# Side-chain replacements in a nanobody against a DUF6457 domain

The target's only phenylalanine lies in a helix near its C-terminus, a little beyond a loop rich in glycine and proline. That target was a DUF6457 domain-containing protein from Actinomycetes, possibly one domain of a longer chain, and the binder was a nanobody. Every structure and binding effect described here was computed, and none was measured.

Target sequence: MSELSDWIDEVARELGIDELHALVDPELVQPLVLDMTKDVAHGVARPAAPISAYLLGLAVGRAAGSGPGEPELAQGFADRLAARAREHPRP

Starting nanobody: QVQLQESGGGLVEAGGSLRLSCLGSGLTDGILFMGWFRQAPGKEREFVASILSSNGRTNYADSVKGRFTISRDNAKNTVYLQMSSLKPEDTAVYYCAGYDVGVGWVWGQGTQVTVSS

In silico complex, binder last:
């Protein structure tokens, strides 16, 4: 299995976002996204995990513009989603 | 109505120290992080330091690592920037800023820091 890091780098190039450096750095982004989506899958439902990741990307993209605090934005949004998922009632 | 107010700026000799304060009012649970930015005359505003609301994790620009420390006192709704080993290159207007999910970016009015040789 090729490393997840190689895939992330390939996607960043294909989408033309590799210059976003910290936001596409596999060592920073992997735990951020995977920890949040783990909480969503367990607290809400497994299909909610990829959907939440997509919505996180939209929120970060809209908020970041060209600001130098972009990794903090992504972490803040991800932490908020994870906390909400842990509080989510399950049937 | 989220408002940020800086204080603590002034004139200080090179090698000296200064502590900036940022008092927040109207803050909500939507604040993702708070931080400090600075702008020298004729230059673009640059990131200095940040502290996450969720877990208190901090981040610093390379130019200030080891010299500046950001901290937060939640009881006072205040974020601090402790500046040490100041250099003339640190001369700038320092802005407190944060991001709120409902409002977006919120900025203070800025406080002047001048480091003389």
């Amino acid at each position: 299995m090729s490393e997840l890091s190689d895939w992330i780098d390939e996607v960043a190039r294909e989408l033309g976002i590799d210059e976003l450096h910290a936001l596409v750095d596999p060592e920073l982004v992997q735990p951020l996204v995977l920890d949040m989506t783990k909480d969503v899958a367990h607290g809400v439902a497994r299909p909610a995990a990829p959907i939440s990741a997509y919505l996180l990307g939209l929120a970060v993209g809209r908020a970041a513009g060209s600001g130098p605090g972009e990794p903090e934005l992504a972490q803040g949004f991800a932490d908020r989603l994870a906390a909400r998922a842990r509080e989510h009632p399950r049937p | 109505q989220v408002q940020l107010q800086e204080s603590g700026g002034g004139l200080v000799e090179a090698g000296g120290s200064l502590r900036l304060s940022c008092l927040g009012s109207g803050l909500t649970d939507g604040i993702l992080f708070m931080g400090w930015f600075r702008q020298a005359p004729g230059k673009e505003r640059e990131f200095v330091a940040s502290i996450l609301s969720s877990n208190g994790r901090t981040n610093y620009a390379d130019s200030v690592k080891g010299r500046f420390t950001i901290s937060r006192d939640n009881a006072k709704n205040t974020v601090y920037l402790q500046m040490s080993s100041l250099k003339p290159e640190d001369t700038a207007v320092y802005y407190c800023a944060g991001y709120d999910v409902g409002v977006g970016w919120v900025w203070g009015q800025g406080t002047q820091v001048t480091v003389s040789s």

Residues are numbered sequentially along each chain, without an antibody numbering scheme. A script chose the replacements, making each candidate from the working design, the best one so far. The starting nanobody served first, although it could not be placed reliably on the target.

## Y99→F

The first candidate removed the hydroxyl from binder Y99 in CDR3, whose contacts were unknown. Y99→F made the nanobody bind worse in the prediction and was dropped. Its placement also stayed uncertain. The hydroxyl may have mattered, but no partner for it could be identified.

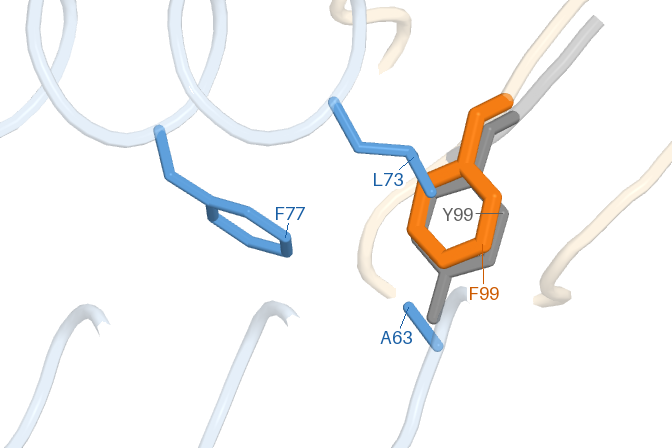
Y99→F near target A63, L73 and F77, with the old side chain in gray, the new one in orange and target residues in blue. These views use one predicted model apiece and draw its polar contacts as dashes; the discussion ignores those that don't recur across predictions.

## Y99→E

The same tyrosine, still without known partners, became a negatively charged glutamate. In this variant, predicted binding was weaker than in the working design. No dependable pose emerged, so the cost of losing the ring could not be separated from that of adding a charge.

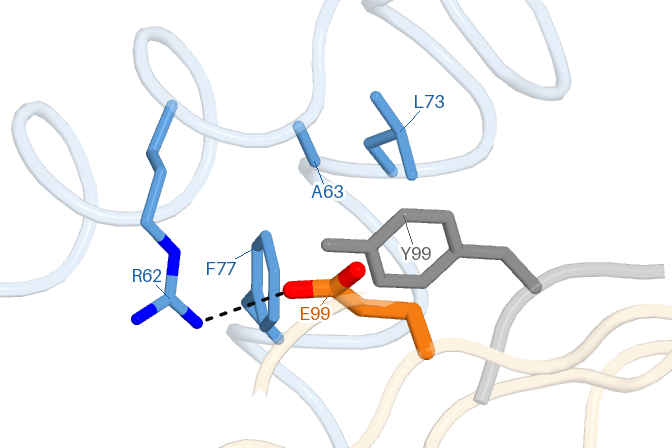
Y99→E with target R62, A63, L73 and F77.

## L32→F and L52→H

Two binder leucines with undefined contacts changed together, L32 in CDR1 to phenylalanine and L52 in CDR2 to histidine. With both rings installed, predicted affinity fell, and the pair was discarded. The complex remained uncertain, and neither replacement could be blamed individually.

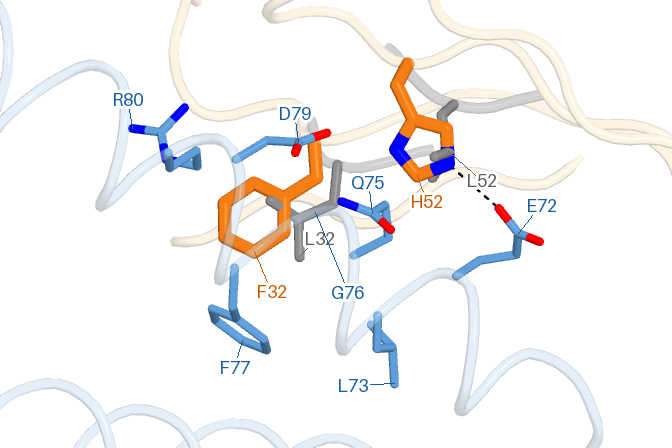
L32→F and L52→H with target E72, L73, Q75, G76, F77, D79 and R80.

## R57→H

Binder R57 in CDR2, which had no established partner, became a shorter and mostly neutral histidine. The replacement left predicted binding about the same and was not adopted. With neither version reliably docked, this said little about the value of the charge.

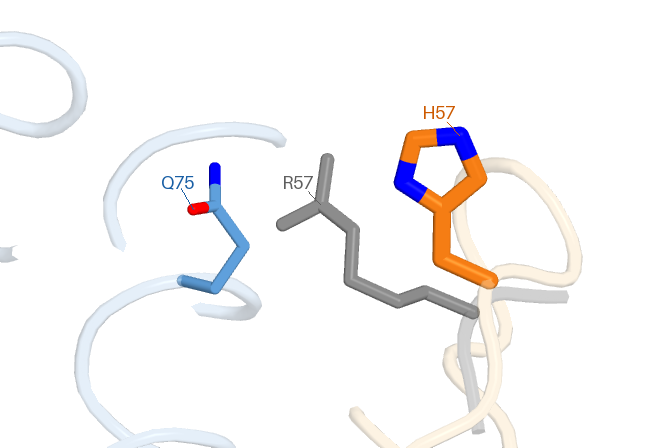
R57→H with target Q75.

## Y99→L

Binder Y99, its contacts still undefined, was exchanged for a nonaromatic leucine. The leucine variant's modelled hold on the target was weaker than the working design's, so tyrosine stayed. No trustworthy pose explained this, though hydrophobicity alone seemed insufficient here.

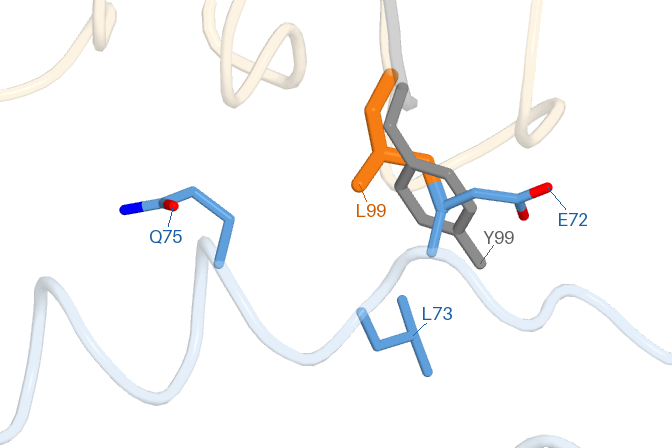
Y99→L with target E72, L73 and Q75, the old binder laid onto the new pose.

## L52→F

Binder L52, also without known contacts, was replaced on its own by the bulkier phenylalanine. Predicted affinity held roughly steady, and leucine was retained. Because the placement remained unsettled, the result did not show that a ring would fit a formed interface.

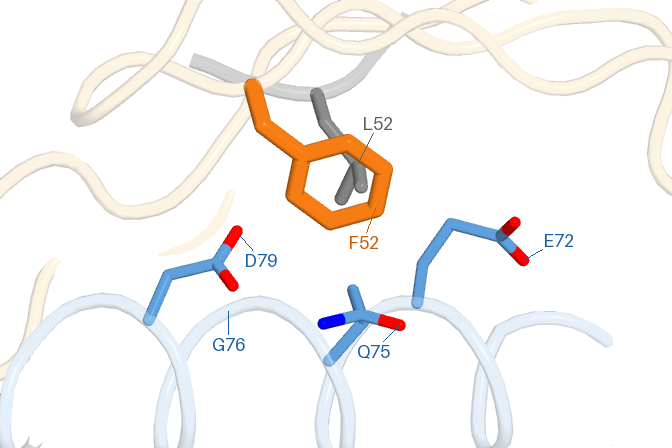
L52→F with target E72, Q75, G76 and D79.

## R57→Y

This candidate put tyrosine in place of binder R57, whose partners were still unknown. R57→Y worsened predicted binding and was set aside. There was again no reliable pose to interpret. Charge loss alone seemed an unlikely explanation, since histidine had been tolerated.

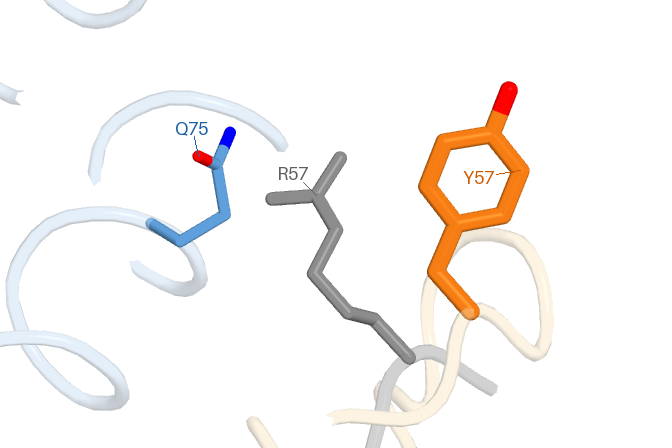
R57→Y with target Q75.

## I31→F and V103→T

Binder I31 in CDR1 became phenylalanine, while V103 in CDR3 became threonine, similar in shape but polar. Neither original residue had defined contacts. In this variant, predicted binding was far stronger, and it became the working design.

The nanobody now had an interpretable pose, yet neither new side chain touched the target consistently. An effect on the shape of the binder's loops was plausible, but contacts did not explain the gain, and the credit belonged to the pair.

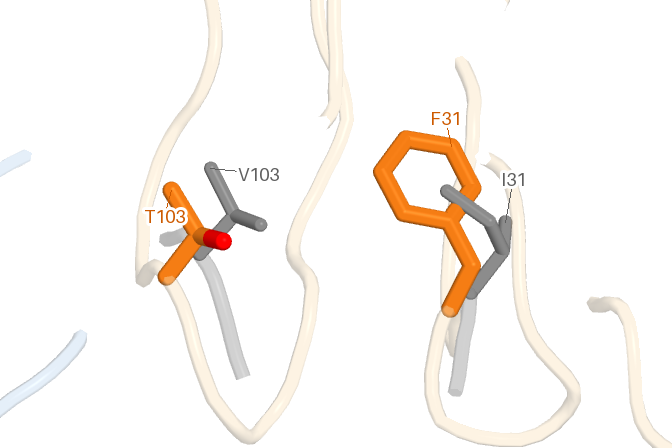
I31→F and V103→T, with no target residue close enough to be drawn.

## F33→Y

Binder F33 in CDR1 rested against target E70, E72 and L73, and this replacement added a hydroxyl to its ring. Predicted affinity rose, and Y33 was carried forward.

Tyrosine kept all three contacts. Elsewhere, binder L52 reached target G76, while binder L32 lost touch with target R80. A ring with a polar tip probably suited a spot where a leucine adjoined two glutamates.

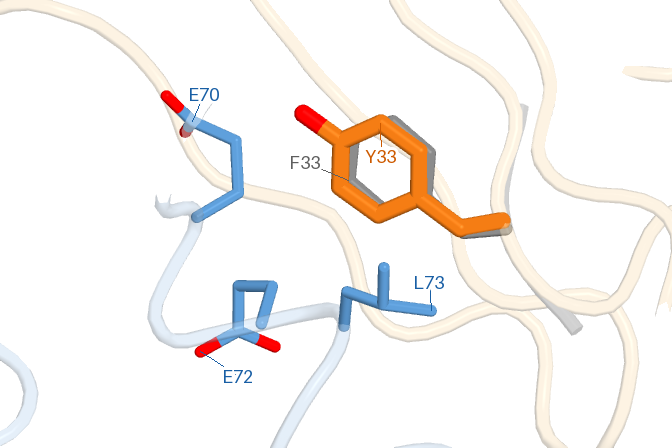
F33→Y with target E70, E72 and L73.

## L52→Y

Binder L52 now lay against target E72, Q75 and G76, and it was changed to tyrosine. L52→Y made predicted binding far worse and was rejected.

The candidate could no longer be placed with confidence. Glycine lets a neighbor come close to a helix, and tyrosine may have been too large for so close an approach. The neutral phenylalanine result had come from a binder with no settled pose to lose.

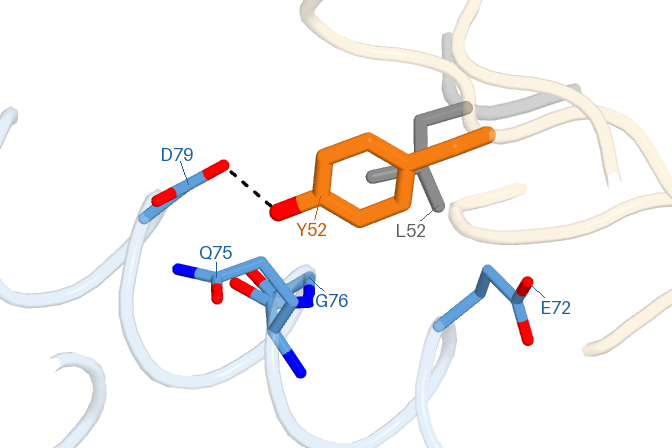
L52→Y with target E72, Q75, G76 and D79.

## D100→E

Binder D100 in CDR3 had no consistent contact with the target, and glutamate lengthened it by one carbon while preserving the charge. The variant's computed binding was stronger than the working design's, so E100 was kept.

E100 made no stable contact either, but its neighbor V101 gained one with target R80. The benefit may have come from a small adjustment of CDR3.

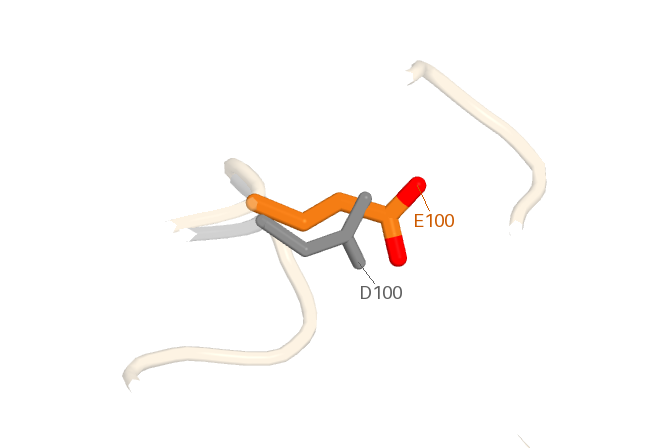
D100→E, with no target residue close enough to be drawn.

## W105→Y

Binder W105 in CDR3 hydrogen-bonded to the backbone of target A63 and lay against G67, P68 and L73. With the smaller tyrosine in its place, predicted affinity fell sharply, and tryptophan was retained.

Y105 still touched those last three residues and added S66, but its hydrogen bond went to the backbone of G69 instead. Binder N59 gained a hydrogen bond to target E72. However, the salt bridges from binder D29 to target R80 and from binder R57 to target E72 disappeared, as did binder L52's contact with G76. Tryptophan's broad ring and NH donor probably held the nanobody in a position that served these distant contacts.

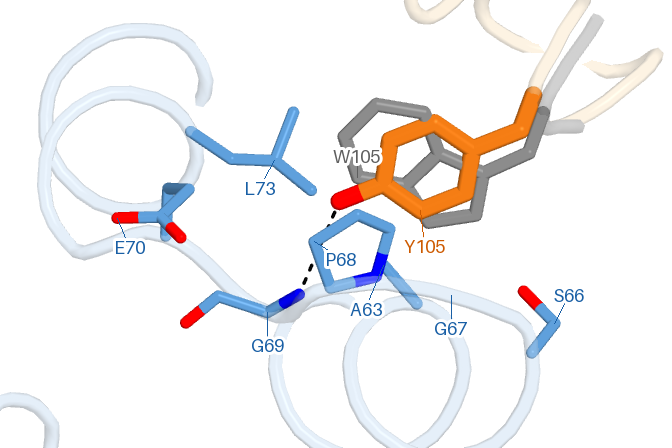
W105→Y with target A63, S66, G67, P68, G69, E70 and L73.

## Y33→K and W105→M

Two binder aromatics became flexible chains, lysine at 33 and methionine at 105. By this stage Y33 hydrogen-bonded to target E70 as well as touching E70, E72 and L73, while W105 held the A63 backbone and covered G67, P68 and L73. Together the replacements made predicted binding far worse, and both were dropped.

No reliable pose survived. Lysine might have complemented the glutamates, but the pair removed two rings from around target L73, a likely cost that could not be divided between them.

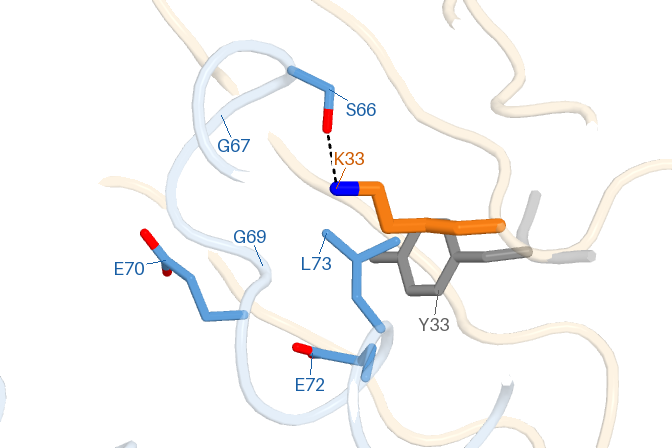
Y33→K, from the candidate also carrying W105→M, with target S66, G67, G69, E70, E72 and L73.

## N59→Q

Binder N59 in CDR2 touched target E72, and glutamine extended its amide by one carbon. Predicted binding was about as strong as in the working design, which stayed unchanged.

Q59 still touched E72, although binder Y33 lost its hydrogen bond to target E70. Either amide length seemed acceptable, and that hydrogen bond did not appear decisive by itself.

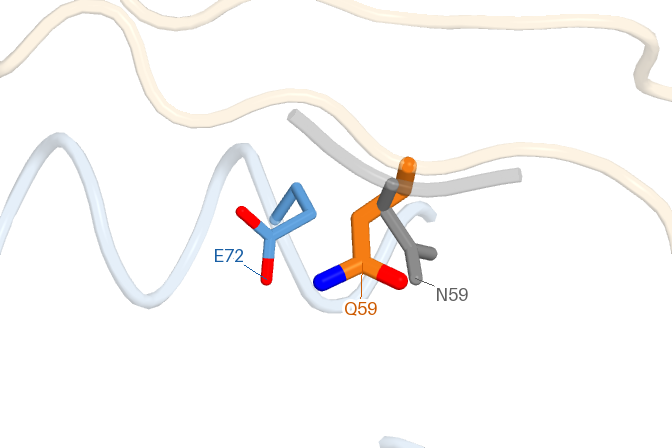
N59→Q with target E72.

## Y99→K

In the working design, binder Y99 sat against target A63, L73 and F77. When it was changed to lysine, predicted affinity dropped steeply, and the candidate was discarded.

The pose became unreliable, plausibly because a charged group suited this nonpolar patch poorly. Phenylalanine, glutamate and leucine had also done worse in the starting design, suggesting that both the ring and the hydroxyl of tyrosine counted.

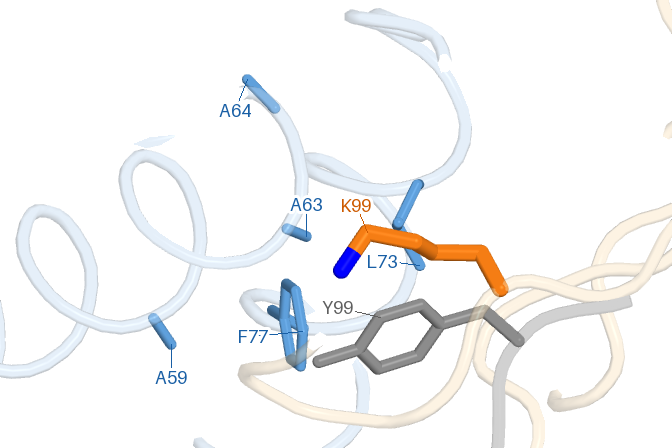
Y99→K with target A59, A63, A64, L73 and F77, the variant laid onto the earlier design's pose.

## L32→V and S50→A

Binder L32, lying against target L73, G76 and F77, was shortened to valine. Binder S50 in CDR2, which only grazed target E72, became alanine. The pair made modelled binding far worse and was not kept.

V32 retained L73 and G76 but exchanged F77 for R80, and A50 had no lasting contact. Binder F47 gained a contact with target E70, while the Y33 hydrogen bond to E70 and the R57 salt bridge to E72 were lost. Valine may have been too short to reach F77, though the alanine could also have contributed.

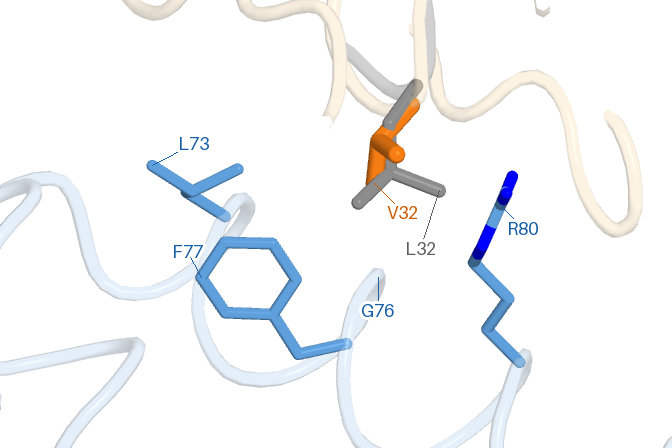
L32→V, from the candidate also carrying S50→A, with target L73, G76, F77 and R80.

## L32→P

Binder L32 was replaced alone by proline, from the same seat against target L73, G76 and F77. In this variant, predicted binding was far weaker, so leucine stayed.

P32 lost all three contacts and touched only target R80. Binder F47 again met target E70, and binder Y33 lost its hydrogen bond there. Like valine, proline probably lacked the reach to fill this patch, and its constrained backbone may also have distorted CDR1.

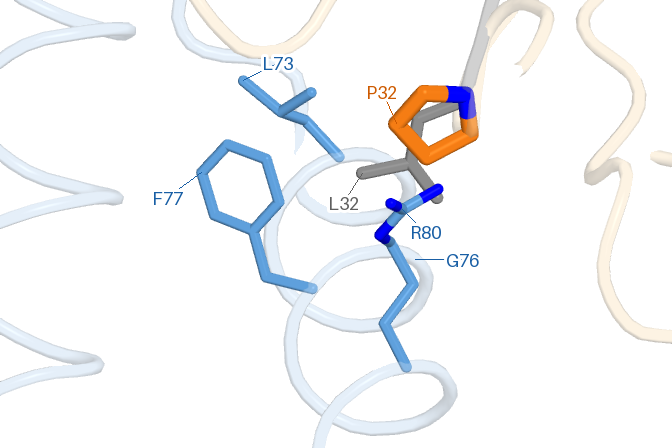
L32→P with target L73, G76, F77 and R80.

## The resulting design

The best design carried I31→F, F33→Y, D100→E and V103→T. Its predicted binding was far better than the starting nanobody's, with moderate confidence in the modelled interface.

Final nanobody: QVQLQESGGGLVEAGGSLRLSCLGSGLTDGFLYMGWFRQAPGKEREFVASILSSNGRTNYADSVKGRFTISRDNAKNTVYLQMSSLKPEDTAVYYCAGYEVGTGWVWGQGTQVTVSS

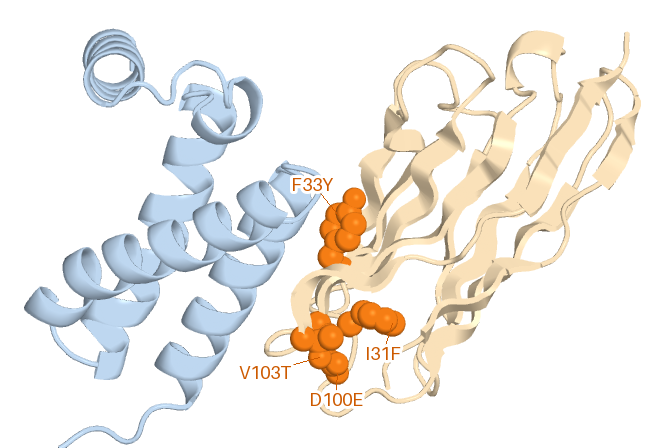
The whole final complex, with the target in pale blue, the binder in pale orange and side chains that differ from the start as orange spheres.

## What the predictions favored against this target

The predictions favored a hydrophobic and aromatic cluster around target L73. Binder L32 and Y99 both reached L73 and F77, and no replacement tried for either matched it. Position 33 did best with tyrosine, beside target E70 and E72. Position 105 preferred tryptophan, which bonded to the A63 backbone and covered the loop at G67 and P68. Binder framework residues F37 and W107 also met P68, while L52 fitted against the helix at Q75 and G76.

Polar contacts bordered this core. Binder D29 and R57 formed salt bridges with target R80 and E72 respectively, and binder S54 hydrogen-bonded to target D79, though none was shown to be essential. Position 59 accepted either amide. Binder F31 with T103, and E100, were worth keeping despite having no consistent target contact.

The predictions argued against shorter side chains at 32, tyrosine at 52, charge at 99, a smaller ring at 105, and trading the aromatics at 33 and 105 together for flexible chains.